# Mutating a nanobody against a Psychrosphaera HPt domain-containing protein

Target, an HPt domain-containing protein from Psychrosphaera: MKNTFCVDDLIMNFEGLPEVMLIDALESYCSEAQVYITELRSADLETSVRHAHSVKTMSKMVGARFMATICEEFEKTEGSGKVKKEHILAHWPEVKIEIETYVASLKY

Starting nanobody (numbered sequentially, not by an antibody scheme): QVQLVETGGGLVQPGGSLRLSCTASGFTFGFSVWTWYRQAPGKQRELVAVISFTGRNTNYTDSVRGRFTISRDNTKNMVYLQMNSLKPEDTAVYYCNVVGLDSWGQGTQVTVSS

Backbone model:
């Protein structure tokens, strides 16, 4: 799969901050966004839009560009456009693995 | 669009305390990493404190560790800096900011002088 996690965005966003805060943000993203993703499958439309907004915001901070893009599209169209919540659900495991791999590389 | 407003600065004697507040208009940053910076005359702006978007993790520059506490209230979209045991070297303009944001408020002046 193509890399949809942009490390350059992450580094720019955290420029000048302690590395521990960058690592914490990535680990918190994986755990906190997972909660919203888990709830998304069974949520009604209003809740799904709010969750997409939350995942979009978290994704932008850490450089998860594709996740941010599809969450934003889902939010703006309220699920009536080309992006459905299944696209968000399907992409999440891929971006989570990419971020976890990157975090592991920093801890060595 | 996002506007940051720092308040709570003032003149205080050494050993005193102040609580700085940061408000933001253009709400959407409840899941953001917040920072406090300070800049003394003739010096570069330096990081003072940072708080994670869950609020669970904080970090501080060494010169303020144990004296300053950063905190957040996500329901009010506000961030605070409690400053205790103030020293003359803490004199500066203090600014809040958000990771990834490329704009700054006017800051709030803190002056520690006998």
């Amino acid at each position: 799969m193509k890399n949809t996690f942009c490390v350059d965005d992450l580094i720019m966003n955290f420029e000048g901050l302690p590395e521990v805060m960058l690592i914490d943000a990535l680990e918190s993203y994986c755990s906190e966004a997972q909660v919203y993703i888990t709830e998304l499958r069974s949520a009604d439309l209003e809740t799904s839009v709010r969750h997409a907004h939350s995942v979009k915001t978290m994704s932008k901070m850490v450089g998860a560009r594709f996740m941010a893009t599809i969450c934003e599209e889902f939010e703006k169209t309220e699920g009536s456009g080309k992006v459905k919540k299944e696209h968000i659900l399907a992409h999440w495991p891929e971006v989570k693995i990419e971020i976890e791999t990157y975090v592991a590389s920093l801890k060595y | 669009q996002v506007q940051l407003v720092e308040t709570g600065g003032g003149l205080v004697q050494p050993g005193g305390s102040l609580r700085l507040s940061c408000t933001a208009s253009g709400f959407t940053f409840g899941f953001s990493v917040w920072t406090w910076y300070r800049q003394a005359p003739g010096k570069q702006r330096e990081l003072v404190a940072v708080i994670s978007f869950t609020g669970r993790n904080t970090n501080y520059t060494d010169s303020v560790r144990g004296r300053f506490t950063i905190s957040r209230d996500n329901t009010k979209n506000m961030v605070y800096l409690q400053m205790n045991s103030l020293k003359p070297e803490d004199t500066a303009v203090y600014y809040c900011n958000v990771v990834g944001l490329d704009s700054w408020g006017q800051g709030t002046q803190v002056t520690v002088s006998s």

All structures and binding effects here were computed, not measured.

## 1. W34M/F53Y

The binder's W34, in CDR1, had no stable contact with the target, while F53, in CDR2, lay against the target's S28 and E32. The pair was predicted to be harmful. M34 stayed out of contact, and Y53 hydrogen-bonded to S28 but lost E32. That may have been a poor trade, though removing the tryptophan could also have disturbed the nanobody's core.

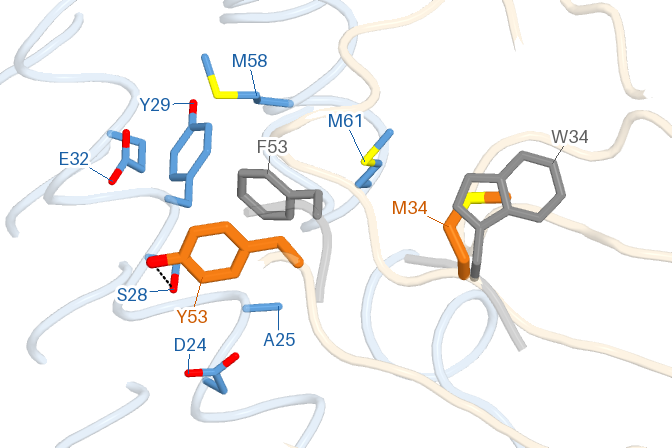
F53Y and W34M near target S28 and E32, with old side chains in gray, new ones in orange and target residues in blue. In every panel, a dashed line is a polar contact in that particular model; the text follows the consensus of the predictions, so the two can differ.

## 2. T28H/F31Y

In CDR1 of the starting design, T28 grazed the target's H53, and F31 rested on its Y36 and M58. These mutations were predicted to be harmless, with no real gain, and were not kept. H28 remained peripheral. Y31 held both of the phenylalanine's partners, reached E32 and hydrogen-bonded to Y36, so a longer set of contacts did not by itself make a better design.

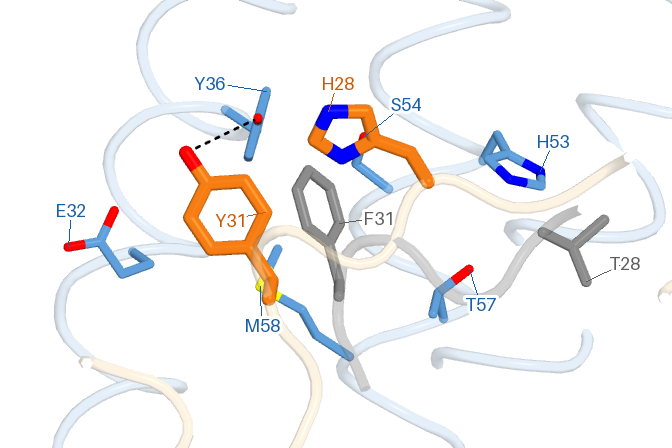
F31Y and T28H with target E32, Y36, H53 and M58.

## 3. F29L/F31L

Two CDR1 phenylalanines became leucines: F29, which had no lasting target contact, and F31, the partner of target Y36 and M58. The change was predicted to be helpful, and this design became the running best. L29 still sat off the target, while L31 met the target's S54 instead. The contacts do not explain the gain, although smaller side chains may have let the loop settle differently.

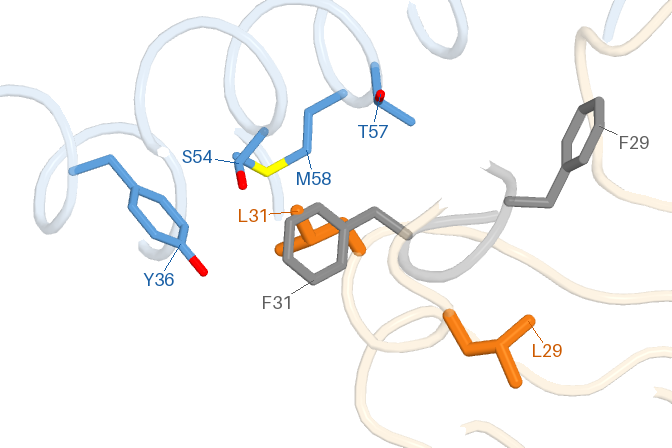
F31L and F29L with target Y36, S54, T57 and M58.

## 4. L31Y/F53H

In the running best, L31 touched the target's S54, and F53 spread across its S28, E32, M58 and M61. Replacing both was predicted to be harmful. Y31 packed against E32, Y36 and M58 and hydrogen-bonded to Y36, but the binder's H53 kept only S28. The smaller, more polar ring probably gave up useful coverage of the methionines.

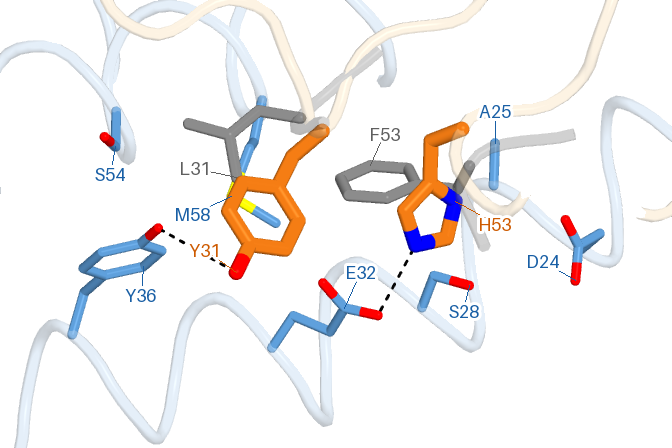
F53H and L31Y with target S28, E32, Y36, S54 and M58.

## 5. N57I/V99L

N57, in CDR2, leaned on the target's M21 and hydrogen-bonded to D24. V99, in CDR3, nestled against the target's N13, F14 and M61. This design was predicted to be very harmful, and no reliable binding pose emerged. Isoleucine cannot make asparagine's side-chain hydrogen bond, and leucine may have crowded the valine's niche, but without a pose both remain guesses.

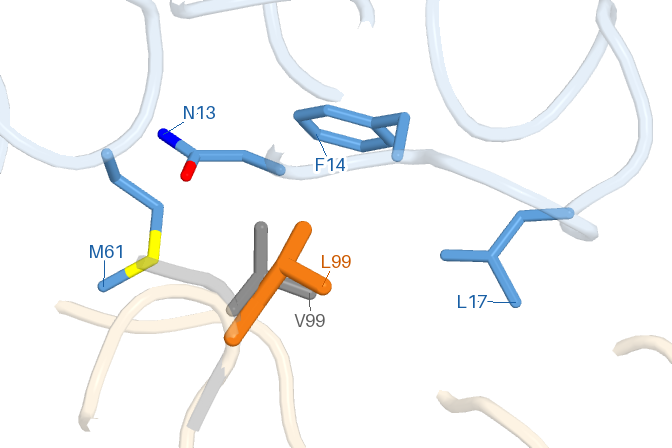
V99L with target N13, F14, L17 and M61.

## 6. L31Y/N57D

Tyrosine again replaced L31, the neighbor of target S54, while aspartate replaced N57, the partner of target M21 and D24. The combination was predicted to be harmless but no improvement, so the running best stood. Y31 touched E32, D57 only brushed V20 and M21, and the binder's S52 gained contact with M21. The hydrogen bond from position 57 to D24 was apparently dispensable, or its loss was offset.

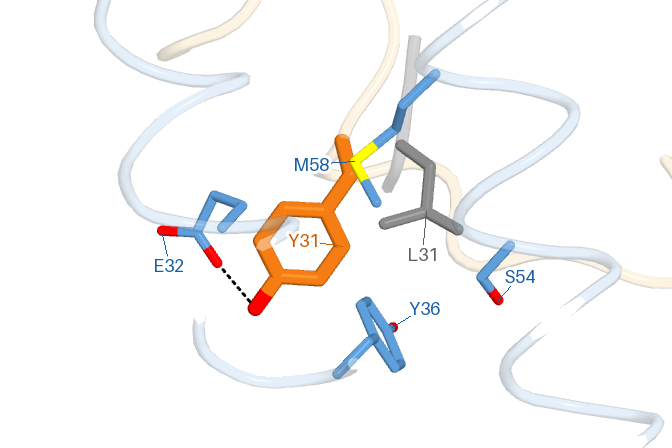
L31Y with target E32, Y36, S54 and M58.

## 7. F53H/N57D

Both mutations fell in CDR2, where F53 covered the target's S28, E32, M58 and M61, and N57 met its M21 and D24. Together they were predicted to be harmful. The new histidine hydrogen-bonded to S28 and E32 but left the methionines, and the binder's V33 lost target F14. D57 sat close to D24, so repulsion between carboxylates may have added to the lost hydrophobic packing.

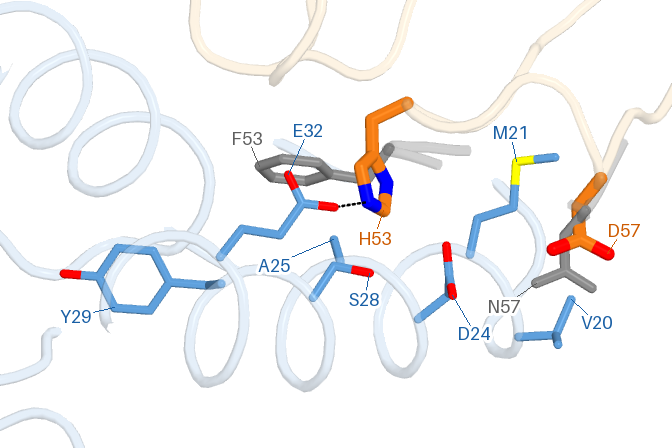
F53H and N57D with target M21, D24, S28 and E32.

## 8. S32G/N57D

S32, in CDR1, only skimmed the target's T57 and M61, while N57 still held its M21 and D24. This pair was predicted to be very helpful and gave the new running best. G32 hardly touched M61, and D57 packed against V20.

The wider interface shifted too. The binder's G26 and T54 gained backbone hydrogen bonds to target H53 and D24, respectively, and S52 met M21, while V33 lost M61 and framework L47 lost L17. Since N57D had brought no gain in two other pairings, glycine plausibly allowed the repositioning through its small size or flexibility, but it was never tested alone.

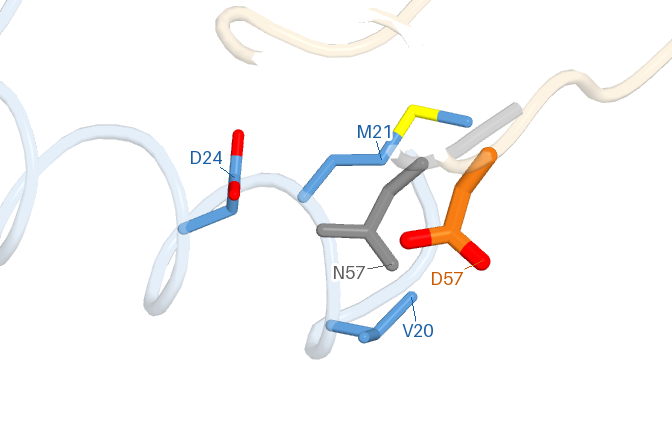
N57D with target V20, M21 and D24.

## 9. G26R/F53L

G26, in CDR1, now had its backbone bond to the target's H53. F53 made a backbone hydrogen bond to target D24 and packed against S28, E32 and M61. Mutating the two was predicted to be very harmful. R26 made only glancing contact with H53, and L53 kept just S28 and M61. The binder's T54 also lost its hold on D24, and D57 came near that like charge. New contacts from L31 to target T57 and L47 to target L17 seemingly could not replace the D24 bonds.

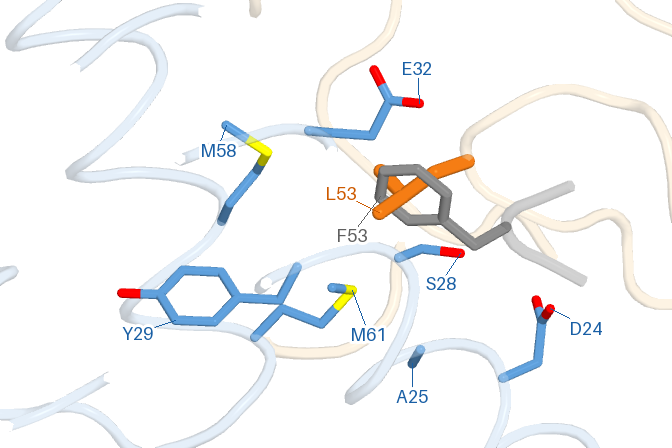
F53L with target D24, S28, E32 and M61.

## 10. F27L/V33I

In CDR1, F27 rested on the target's T57 and V33 on its F14. These conservative swaps were predicted to be harmful. L27 retained T57, and I33 added M21, A25 and M61 to F14. The contacts offer no clear explanation: isoleucine might have overfilled the space, or the loop might have needed the aromatic ring at 27.

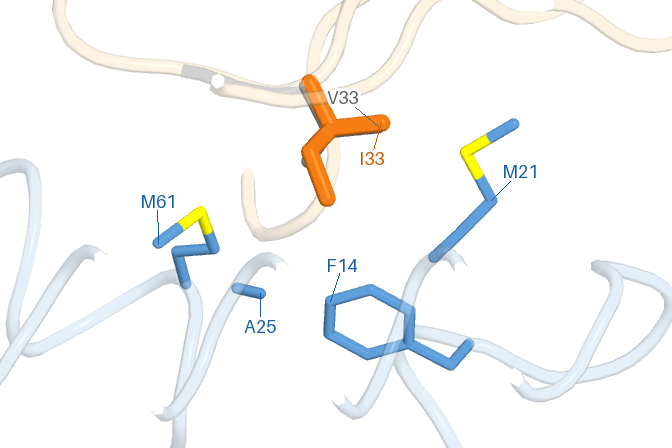
V33I with target F14, M21, A25 and M61.

## 11. L31I/G100L

By now L31 sat against the target's Y36, S54 and M58, and G100, in CDR3, lightly touched its N13, K60 and M61. The design was predicted to be very harmful, and it could not be placed on the target with confidence. Leucine may not fit where glycine passed so close to the surface, although isoleucine's branching near the backbone could also have upset CDR1.

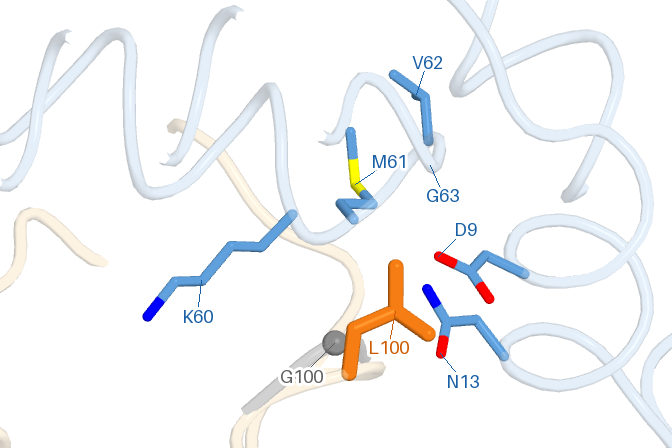
G100L, laid onto the earlier design's pose, with target N13, K60 and M61.

## 12. L31V/S52D

Valine shortened L31, which touched target Y36, S54 and M58, and aspartate replaced CDR2's S52, which touched target M21. The result was predicted to be very harmful. V31 met E32 and M58, while D52 and D57 both lay near the target's D24. The binder's F53 and T54 lost their hydrogen bonds to that residue, even as V33 regained target M61 and L47 regained L17. Clustering three negative charges was the likeliest problem.

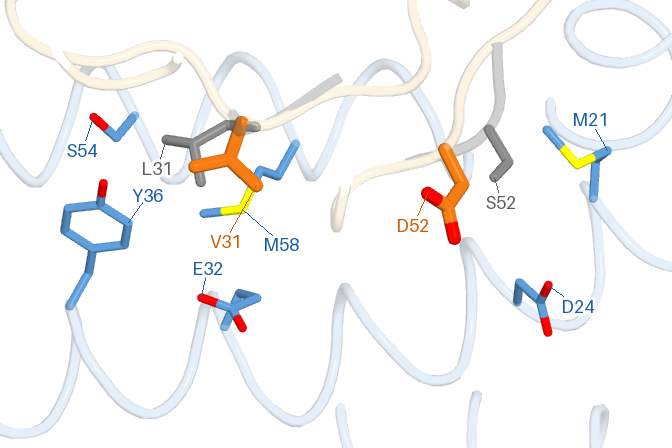
L31V and S52D with target M21, D24, E32, Y36 and M58.

## 13. L31Y/G32W

Two large aromatics entered CDR1, replacing L31, against target Y36, S54 and M58, and G32, at the edge of target M61. They were predicted to be very harmful. W32 packed against T57, M58 and M61, but Y31 had no stable contact and the binder's D57 lost target V20. The tryptophan probably took up room that its neighbor needed.

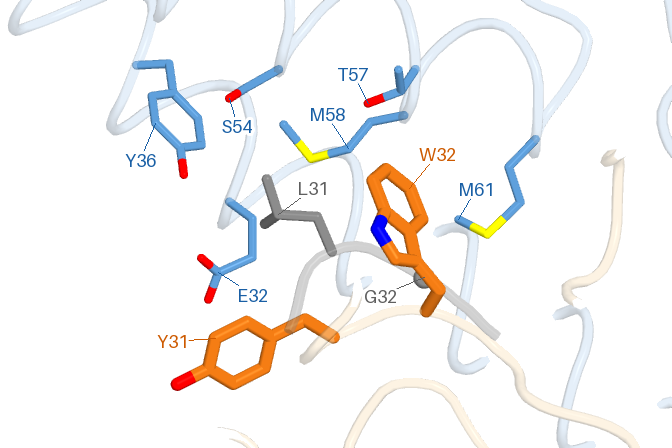
L31Y and G32W with target Y36, T57, M58 and M61.

## 14. L31Y/F53H

The mutations of design 4 returned, now alongside G32 and D57. Beforehand, L31 touched the target's Y36, S54 and M58, and F53 touched its S28, E32 and M61, with a backbone bond to D24. Here the pair was predicted to be helpful, and it became the running best.

Y31 hydrogen-bonded to the backbone of target A25 and packed among S28, Y29, E32, M58 and M61. The binder's H53 kept D24, S28 and E32 and added a hydrogen bond to E32. Its V33 and D57 gained target M21, while S52 moved from M21 to D24. The earlier S32G/N57D change probably let tyrosine take a new position and cover M61, leaving histidine the polar work.

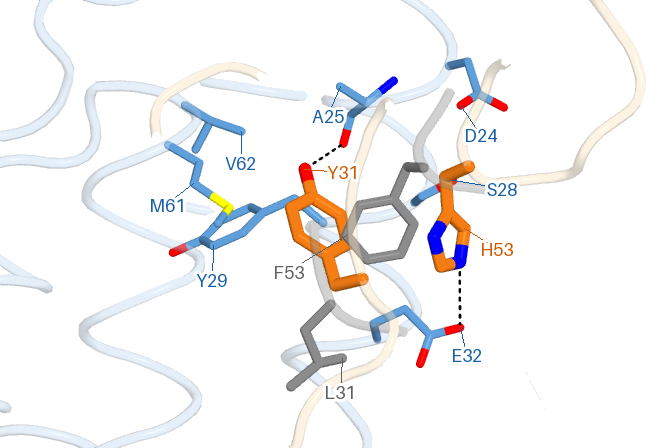
L31Y and F53H with target D24, A25, S28, Y29, E32 and M61.

## 15. H53N/V98F

The binder's H53 was bonded to target D24 and E32 and packed against S28 and E32, while V98, in CDR3, touched target M61. Exchanging them was predicted to be harmful. N53 hydrogen-bonded to D24, S28 and E32 but no longer packed against E32. F98 stayed on M61, joined by V99. Either the missing ring at 53 or the added bulk at 98 could have been responsible.

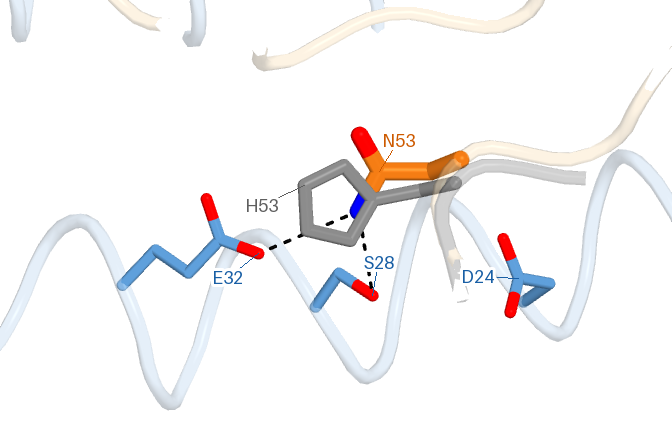
H53N with target D24, S28 and E32.

## 16. V50W/S52Y

In CDR2, V50 lay against the target's L17 and M21, and S52 against its D24. Enlarging both was predicted to be very harmful, and left no trustworthy pose. These small residues already reached the target, so there was probably no room for two bulky rings.

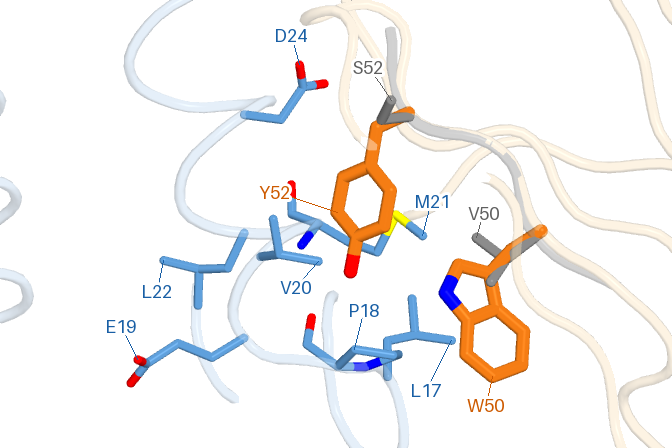
S52Y and V50W, laid onto the earlier design's pose, with target L17, P18, M21 and D24.

## What the predictions favor

Design 14 was the best overall, carrying F29L/F31Y/S32G/F53H/N57D. Its modelled interface was confident, and it was predicted to be a large improvement on the start.

Final sequence: QVQLVETGGGLVQPGGSLRLSCTASGFTLGYGVWTWYRQAPGKQRELVAVISHTGRDTNYTDSVRGRFTISRDNTKNMVYLQMNSLKPEDTAVYYCNVVGLDSWGQGTQVTVSS

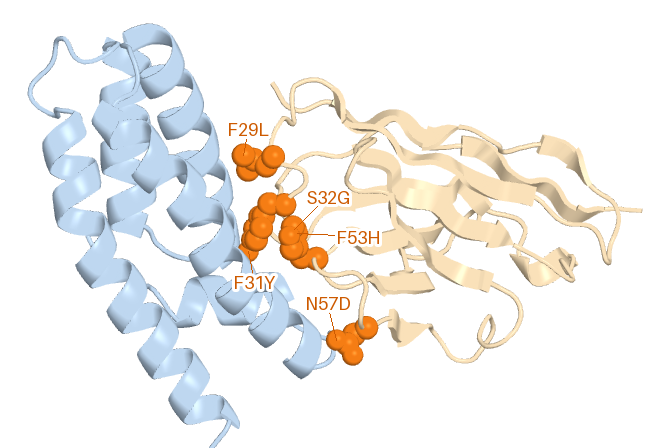
The whole final complex, with the target in pale blue, the binder in pale orange and side chains that differ from the start as orange spheres.

The predictions favored compact hydrophobic side chains at binder positions 33, 50, 98 and 99, covering the target's F14, L17, M21 and M61. In CDR1, they favored tyrosine at 31, reaching the target's A25 backbone and both M58 and M61, with glycine at 32 and with F27 and L29 on target M61 and Y36.

In CDR2, they favored hydrogen bonds to the target's acids: binder T54 and the backbone of 53 to D24, and histidine at 53 to E32. The Y31/H53 pair helped only once G32 and D57 were present, and D57 looked best when resting on target V20 and M21.

The changes to avoid, with the caveat that all were tested in pairs, were another acid at binder position 52, anything that broke the bonds to target D24, and extra bulk at binder positions 32, 50, 52, 99 or 100.